The binder covers a mixed surface on a bacterial ketosteroid isomerase-like protein: a patch of phenylalanines and prolines, a short helix bearing isoleucine and leucine, and a polar rim that includes the end of the chain.

Target sequence: MENAIAGLARRYFDAFQAADRAAMEALLAPDFTFTSPFDDHISREAYFTRCWPHAGSFRFRDDKAIFVDGSNCVIVYETEGKSGGTFRNAELFRFADGQLRSIDVFFGFIPKEILKQSD

Starting nanobody (VHH): QLQLVESGGGLVQAGGSMRLSCAASGTISERVMGWHRQAPGKQRELVAKIFLDKTLYDDSVKGRFTISRDNTKNTVYLQMNSLKVEDTAVYYCAARRWTDETKKYWGQGTQVTVSS

This is the structural model for those sequences.
């Protein structure tokens, strides 16, 4: 039997990669929050305004590492080159009642290296 | 289709100070923001960049210029102190997403003239 939490996590990345808004709305809880180095506990509505416009701009490698503990998981993943280049991140997903309640994003890149890219 | 509008340029005496502003039409928090300048007959050159809390400066302006940002106002600033005649140029604001090195948006520029 495949782990249900890992399956839900894969559905998040699939929806984001496909820019499938309806699938993402079905997955995110009403009280969903999103945190990253850019945003601290932004609401579900703010996620769709600020983060969702990037949907479809990334291709995620198939070899994600998913570590599940109860109703939470950590996903370590890498993007494939396209407009965004190649980078690695970790994300902590917290689920409840089959829906995603929160995401915390941890960058696997160094901001100073981003600044050194050509102009 | 991000739009950038520079302001704050003008005429200033050598040794003086000036603050440039760049107002963006959208969110800048996830962007690499920067200032470039172009003097007559020269190529456009980098002055400063900012991403998150990290900055990078051209050697010719280190210690004299400071780039900063206010994400709530979608505005980037360039504080220019101890101005020299050599700083005379059109100053351009630039923006790109941190994930896209190739797609850069530019303002129309603001003239800074430093008189001796």
């Amino acid at each position: 039997m495949e782990n249900a939490i890992a399956g839900l996590a894969r559905r998040y990345f699939d929806a984001f990669q496909a820019a499938d808004r309806a699938a993402m709305e079905a997955l995110l809880a009403p009280d969903f929050t999103f945190t990253s180095p850019f945003d601290d506990h932004i609401s579900r509505e703010a996620y769709f305004t600020r983060c969702w416009p990037h949907a479809g701009s990334f291709r995620f490698r198939d070899d994600k590492a998913i570590f599940v503990d109860g109703s939470n998981c950590v996903i370590v993943y890498e993007t494939e080159g396209k407009s965004g280049g190649t980078f690695r991140n970790a994300e902590l997903f917290r689920f409840a009642d089959g829906q995603l309640r929160s995401i915390d994003v941890f960058f696997g890149f160094i901001p100073k290296e981003i600044l050194k890219q050509s102009d | 289709q991000l739009q950038l509008v520079e302001s704050g340029g003008g005429l200033v005496q050598a040794g003086g100070s000036m603050r440039l502003s760049c107002a963006a039409s959208g969110t800048i928090s996830e962007r690499v923001m920067g200032w470039h300048r172009q003097a007559p007959g020269k190529q456009r050159e980098l002055v400063a960049k900012i991403f998150l809390d990290k900055t990078l400066y051209d050697d010719s302006v280190k210690g004299r210029f400071t780039i900063s940002r206010d994400n709530t106002k979608n505005t980037v600033y360039l504080q220019m102190n101890s101005l020299k005649v050599e700083d005379t140029a059109v100053y351009y604001c630039a923006a790109r997403r941190w994930t896209d090195e190739t797609k850069k948006y530019w303002g129309q520029g603001t003239q800074v003239t430093v008189s001796s």

All structures and binding outcomes here come from computation, and none from measurement. Every replacement is in the binder, and numbering runs sequentially along each chain, following no antibody scheme.

## Lysine in place of Arg96

Relative to the starting design, predicted binding deteriorates sharply with lysine in place of Arg96 in CDR3. The arginine hydrogen-bonds to the target's Gln117 and Ile114 backbone, whereas the mutant cannot be placed reliably. Lysine keeps the charge, so arginine's reach and branched hydrogen-bonding tip probably matter.

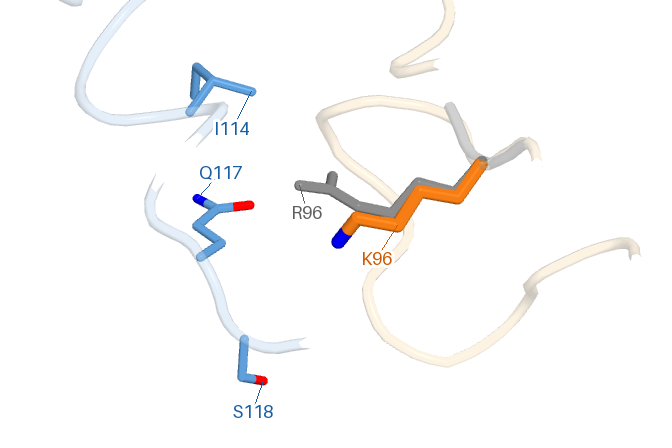
Lysine (orange) in place of Arg96 (gray) is overlaid on the earlier pose, with target Ile114, Gln117 and Ser118 in blue. Here and below, any dashes link polar atoms that lie close in one sampled model; some don't hold up in repeat predictions, and the text doesn't count them.

## Threonine in place of Leu56

The mutant with threonine in place of Leu56 in CDR2 shows far poorer predicted binding. Leucine rests against target Leu115. No dependable structure emerges for the mutant, but a shorter, more polar side chain plausibly gives up that hydrophobic contact.

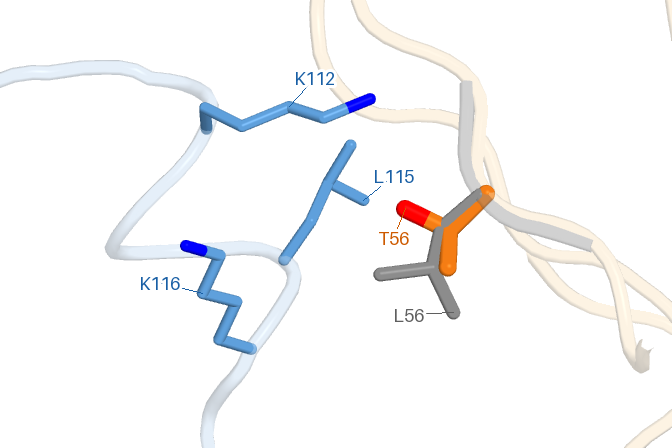
Threonine in place of Leu56 is overlaid on the earlier pose beside target Lys112, Leu115 and Lys116.

## Aspartate in place of Phe51

Aspartate in place of Phe51 brings a steep decline in computed affinity. This CDR2 ring nestles among the target's Phe38, Phe109, Pro111, Ile114 and Leu115. The mutant's arrangement is uncertain, though a small charged group would likely leave a gap and be costly to bury.

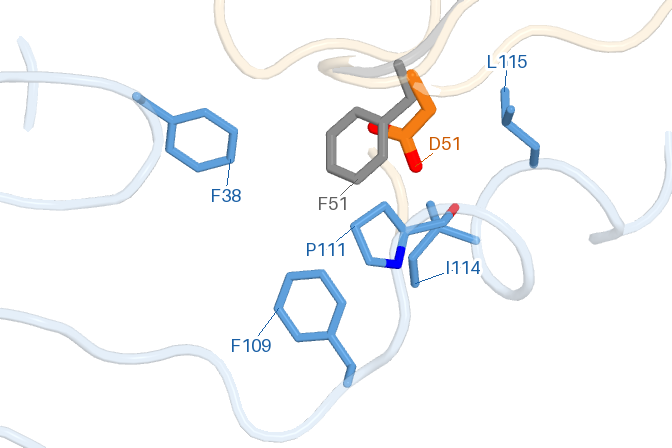
Aspartate in place of Phe51 is set on the earlier pose among target Phe38, Phe109, Pro111, Ile114 and Leu115.

## Glutamate in place of Leu52

Carrying glutamate in place of Leu52, the binder is predicted to bind far worse. The CDR2 leucine lies against target Pro37, Phe38, Phe107 and Pro111. The new contacts are unresolved, but those nonpolar side chains presumably offer a carboxylate nothing in exchange for its water.

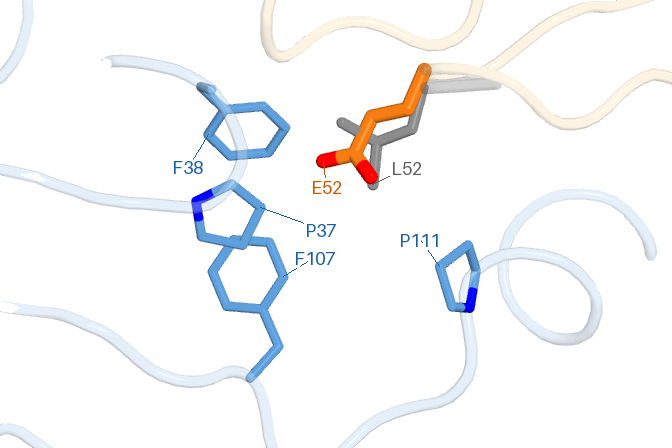
Glutamate in place of Leu52 is set on the earlier pose near target Pro37, Phe38, Phe107 and Pro111.

## Phenylalanine in place of Leu56

With phenylalanine in place of Leu56, the nanobody is expected to be a much inferior binder. Whether the ring keeps leucine's contact with target Leu115 is unclear, as no trustworthy placement results. Since threonine also loses, the position seems to need suitable size and shape as well as hydrophobicity.

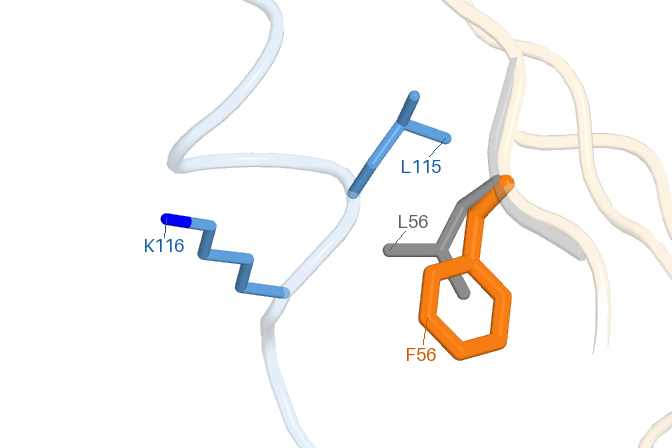
Phenylalanine in place of Leu56 is superimposed on the earlier pose by target Leu115 and Lys116.

## Methionine in place of Lys49

Modelled binding deteriorates greatly with methionine in place of Lys49 in CDR2. Lysine forms a salt bridge with target Asp119 and hydrogen-bonds to the backbone of target Leu115 and Gln117. The mutant's geometry is in doubt, but methionine lacks the charged amine behind these interactions, a likely cause.

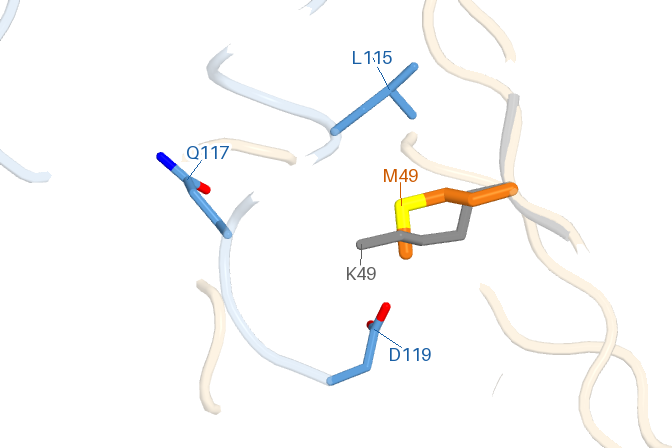
Methionine in place of Lys49 is superimposed on the earlier pose with target Leu115, Gln117 and Asp119.

## Tyrosine in place of Ser29

The mutant with tyrosine in place of Ser29 in CDR1 shows poorer predicted binding. Serine hydrogen-bonds to target Arg50. The bulky ring may fit badly here, although there is no reliable structure to confirm it. The starting sequence remains the best design so far.

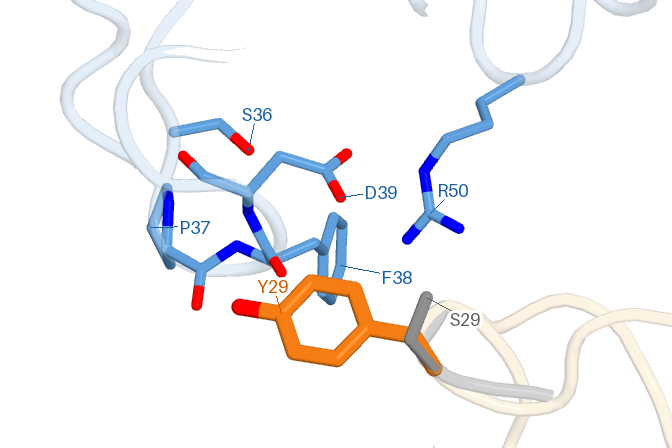
Tyrosine in place of Ser29 is overlaid on the earlier pose near target Pro37, Phe38, Asp39 and Arg50.

## Tyrosine in place of Thr99

Tyrosine in place of Thr99 in CDR3 improves computed affinity. Threonine touches target Phe58 and shares a backbone hydrogen bond with target Gly84. Tyrosine keeps the Phe58 contact while also leaning on target His54 and hydrogen-bonding to it. A ring with a polar tip appears to suit this aromatic, partly polar edge, and the replacement is carried forward.

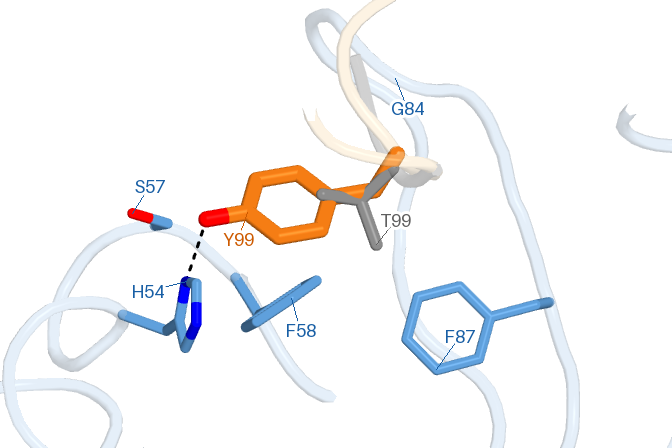
Tyrosine in place of Thr99 appears with target His54, Ser57, Phe58, Gly84 and Phe87.

## Serine in place of Trp98

Carrying serine in place of Trp98, the binder is predicted to bind far worse than the best design so far. The CDR3 tryptophan spans target Phe38, Phe87, Phe109 and Ile114. The mutant has no well-defined position on the target, and serine is probably much too small and polar to cover this patch.

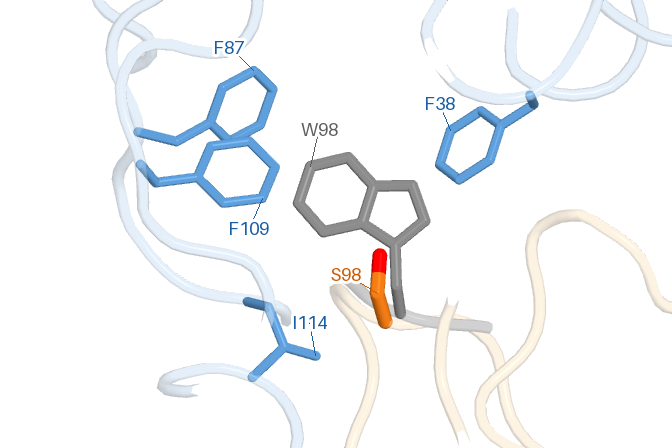
Serine in place of Trp98 is set on the earlier pose among target Phe38, Phe87, Phe109 and Ile114.

## Aspartate in place of Thr27

With aspartate in place of Thr27 in CDR1, the nanobody is expected to be a roughly equivalent binder. Threonine only grazes target Arg50, while aspartate forms a salt bridge with it. Elsewhere, binder Lys54 loses its contact with target Lys112. The changes may cancel, or the bridge may simply be worth little in water. Thr27 stays.

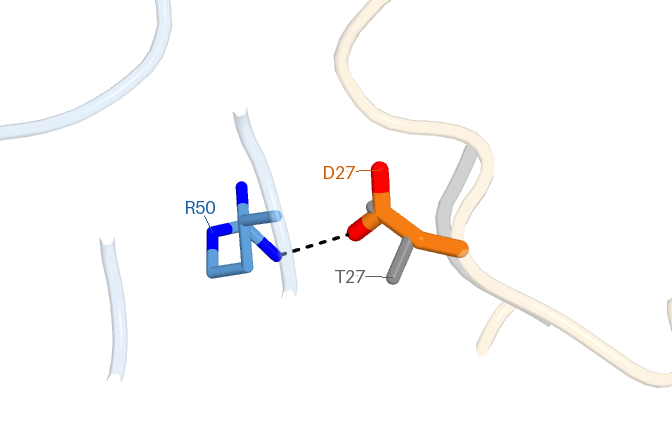
Aspartate in place of Thr27 is shown beside target Arg50.

## Tyrosine in place of Ser29, alongside Tyr99

Relative to the best design so far, predicted binding deteriorates with tyrosine in place of Ser29. In this background serine just brushes target Phe38, whereas tyrosine presses against it and hydrogen-bonds to its backbone. These added contacts do not explain the loss, but the result agrees with the earlier test, and serine stays.

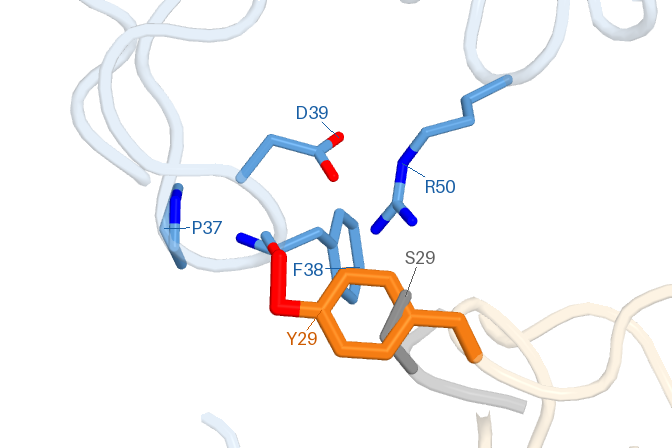
Tyrosine in place of Ser29 appears with target Pro37, Phe38, Asp39 and Arg50.

## Threonine in place of Glu101

The mutant with threonine in place of Glu101 in CDR3 shows better predicted binding. Glutamate hydrogen-bonds to target Gln117; threonine gives up that bond and sits against both Gln117 and target Asp119, while binder Lys49 loses its packing against Asp119. Removing a negative charge near the target's acidic end may outweigh these losses. Thr101 is kept along with Tyr99.

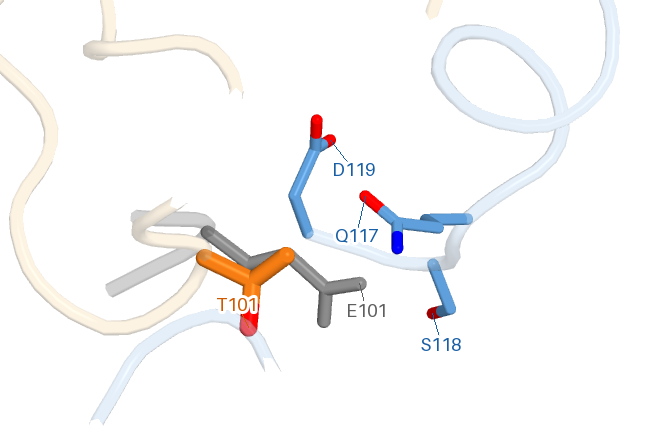
Threonine in place of Glu101 is shown with target Gln117, Ser118 and Asp119.

## Threonine in place of Asp100

Threonine in place of Asp100 in CDR3 brings a decline in computed affinity. Aspartate skims target Ser83 and Gly84, and threonine gains a hydrogen bond to the Ser83 backbone. However, target Gln117 loses its hydrogen bond from binder Arg96 and its contact with binder Thr101, suggesting a cost elsewhere in the loop. Asp100 stays.

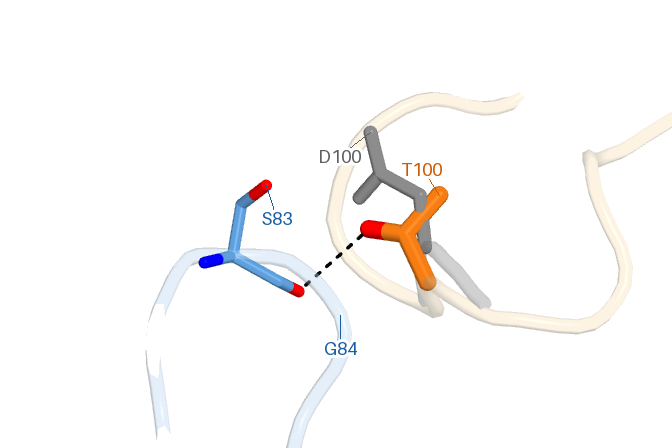
Threonine in place of Asp100 appears next to target Ser83 and Gly84.

## Methionine in place of Leu52

Carrying methionine in place of Leu52, the binder is predicted to bind much like the best design so far. Both side chains meet target Pro37, Phe38 and Pro111, so a nonpolar residue of similar size apparently does the same job. Leucine is retained.

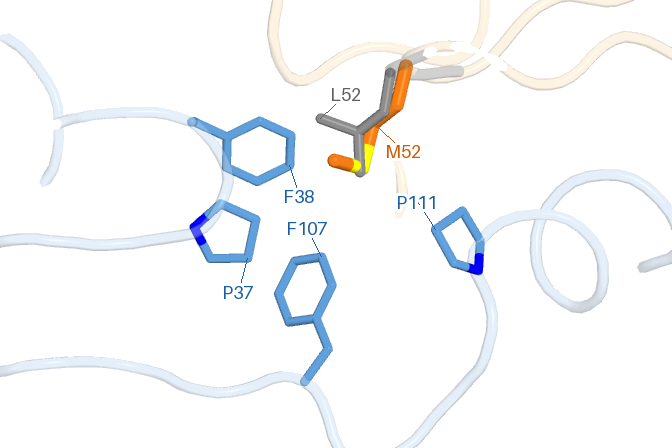
Methionine in place of Leu52 is shown with target Pro37, Phe38, Phe107 and Pro111.

## Aspartate in place of Leu52

With aspartate in place of Leu52, the nanobody is expected to be a far weaker binder. Leucine's contacts with target Pro37, Phe38 and Pro111 shrink to a faint touch on Pro111, although binder Phe51 gains contact with target Phe109. Together with the glutamate and methionine mutants, this points to a need for nonpolar bulk.

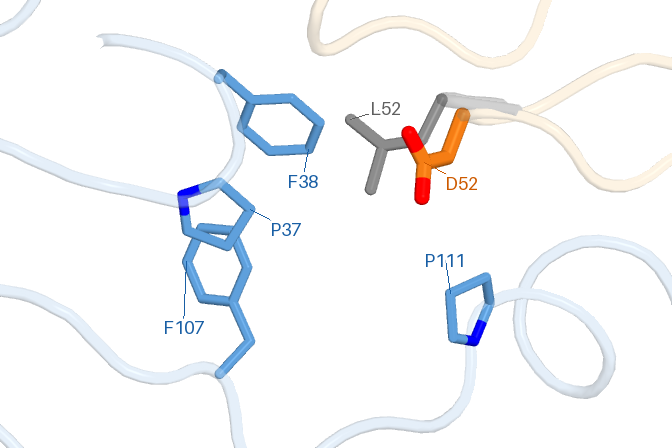
Aspartate in place of Leu52 appears with target Pro37, Phe38, Phe107 and Pro111.

## Alanine in place of Lys54

Relative to the best design so far, modelled binding improves with alanine in place of Lys54 in CDR2. Lysine makes only glancing contact with target Pro111, Lys112 and Leu115. Alanine settles against Pro111 and Lys112, and binder Val32 now reaches Leu115. Removing a long, positive side chain beside the target's lysine may allow a closer fit. The replacement is kept.

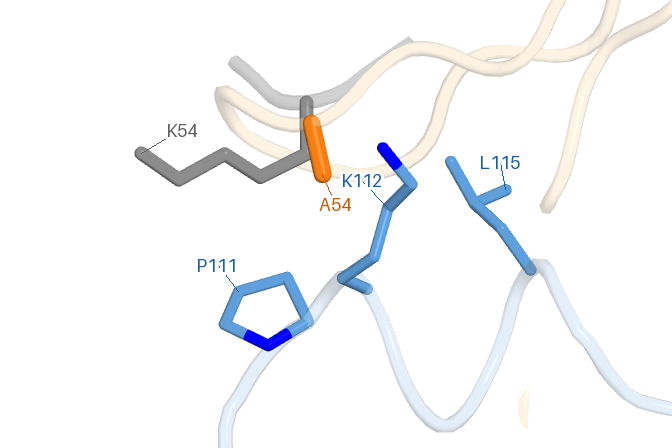
Alanine in place of Lys54 is shown with target Pro111, Lys112 and Leu115.

## The resulting design

The best design overall combines Ala54, Tyr99 and Thr101, and its predicted binding is far better than the start's, with a confidently modelled interface.

Final sequence: QLQLVESGGGLVQAGGSMRLSCAASGTISERVMGWHRQAPGKQRELVAKIFLDATLYDDSVKGRFTISRDNTKNTVYLQMNSLKVEDTAVYYCAARRWYDTTKKYWGQGTQVTVSS

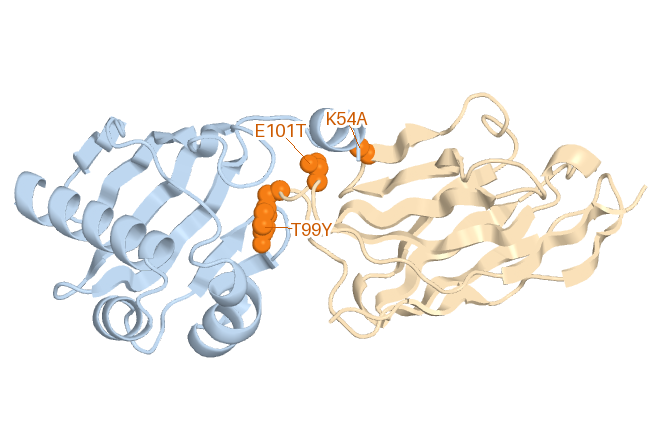
The whole final complex shows the target in pale blue and the binder in pale orange, with side chains that differ from the start as orange spheres.

## What this target wants

The predictions favor a hydrophobic center. Binder Phe51 and Trp98 supply large aromatic rings for the patch around target Phe38 and Ile114, binder position 52 takes leucine or methionine, and binder Leu56 suits target Leu115 much better than threonine or phenylalanine does. Beside this center, they favor binder Lys49 and Arg96, which in the final model hydrogen-bond to the target's backbone and form salt bridges with its Asp119.

At the rim, the favored binder residues are tyrosine at 99, facing target His54 and Phe58, and small neutral side chains at 54 and 101, where the original charges match those of nearby target residues.

The predictions argue against acids at binder positions 51 and 52, a small polar residue at 98, tyrosine at 29 and threonine at 100. They also caution against choosing a replacement for its new polar contact alone: those gained at 27, 29 and 100 bring no improvement in predicted binding.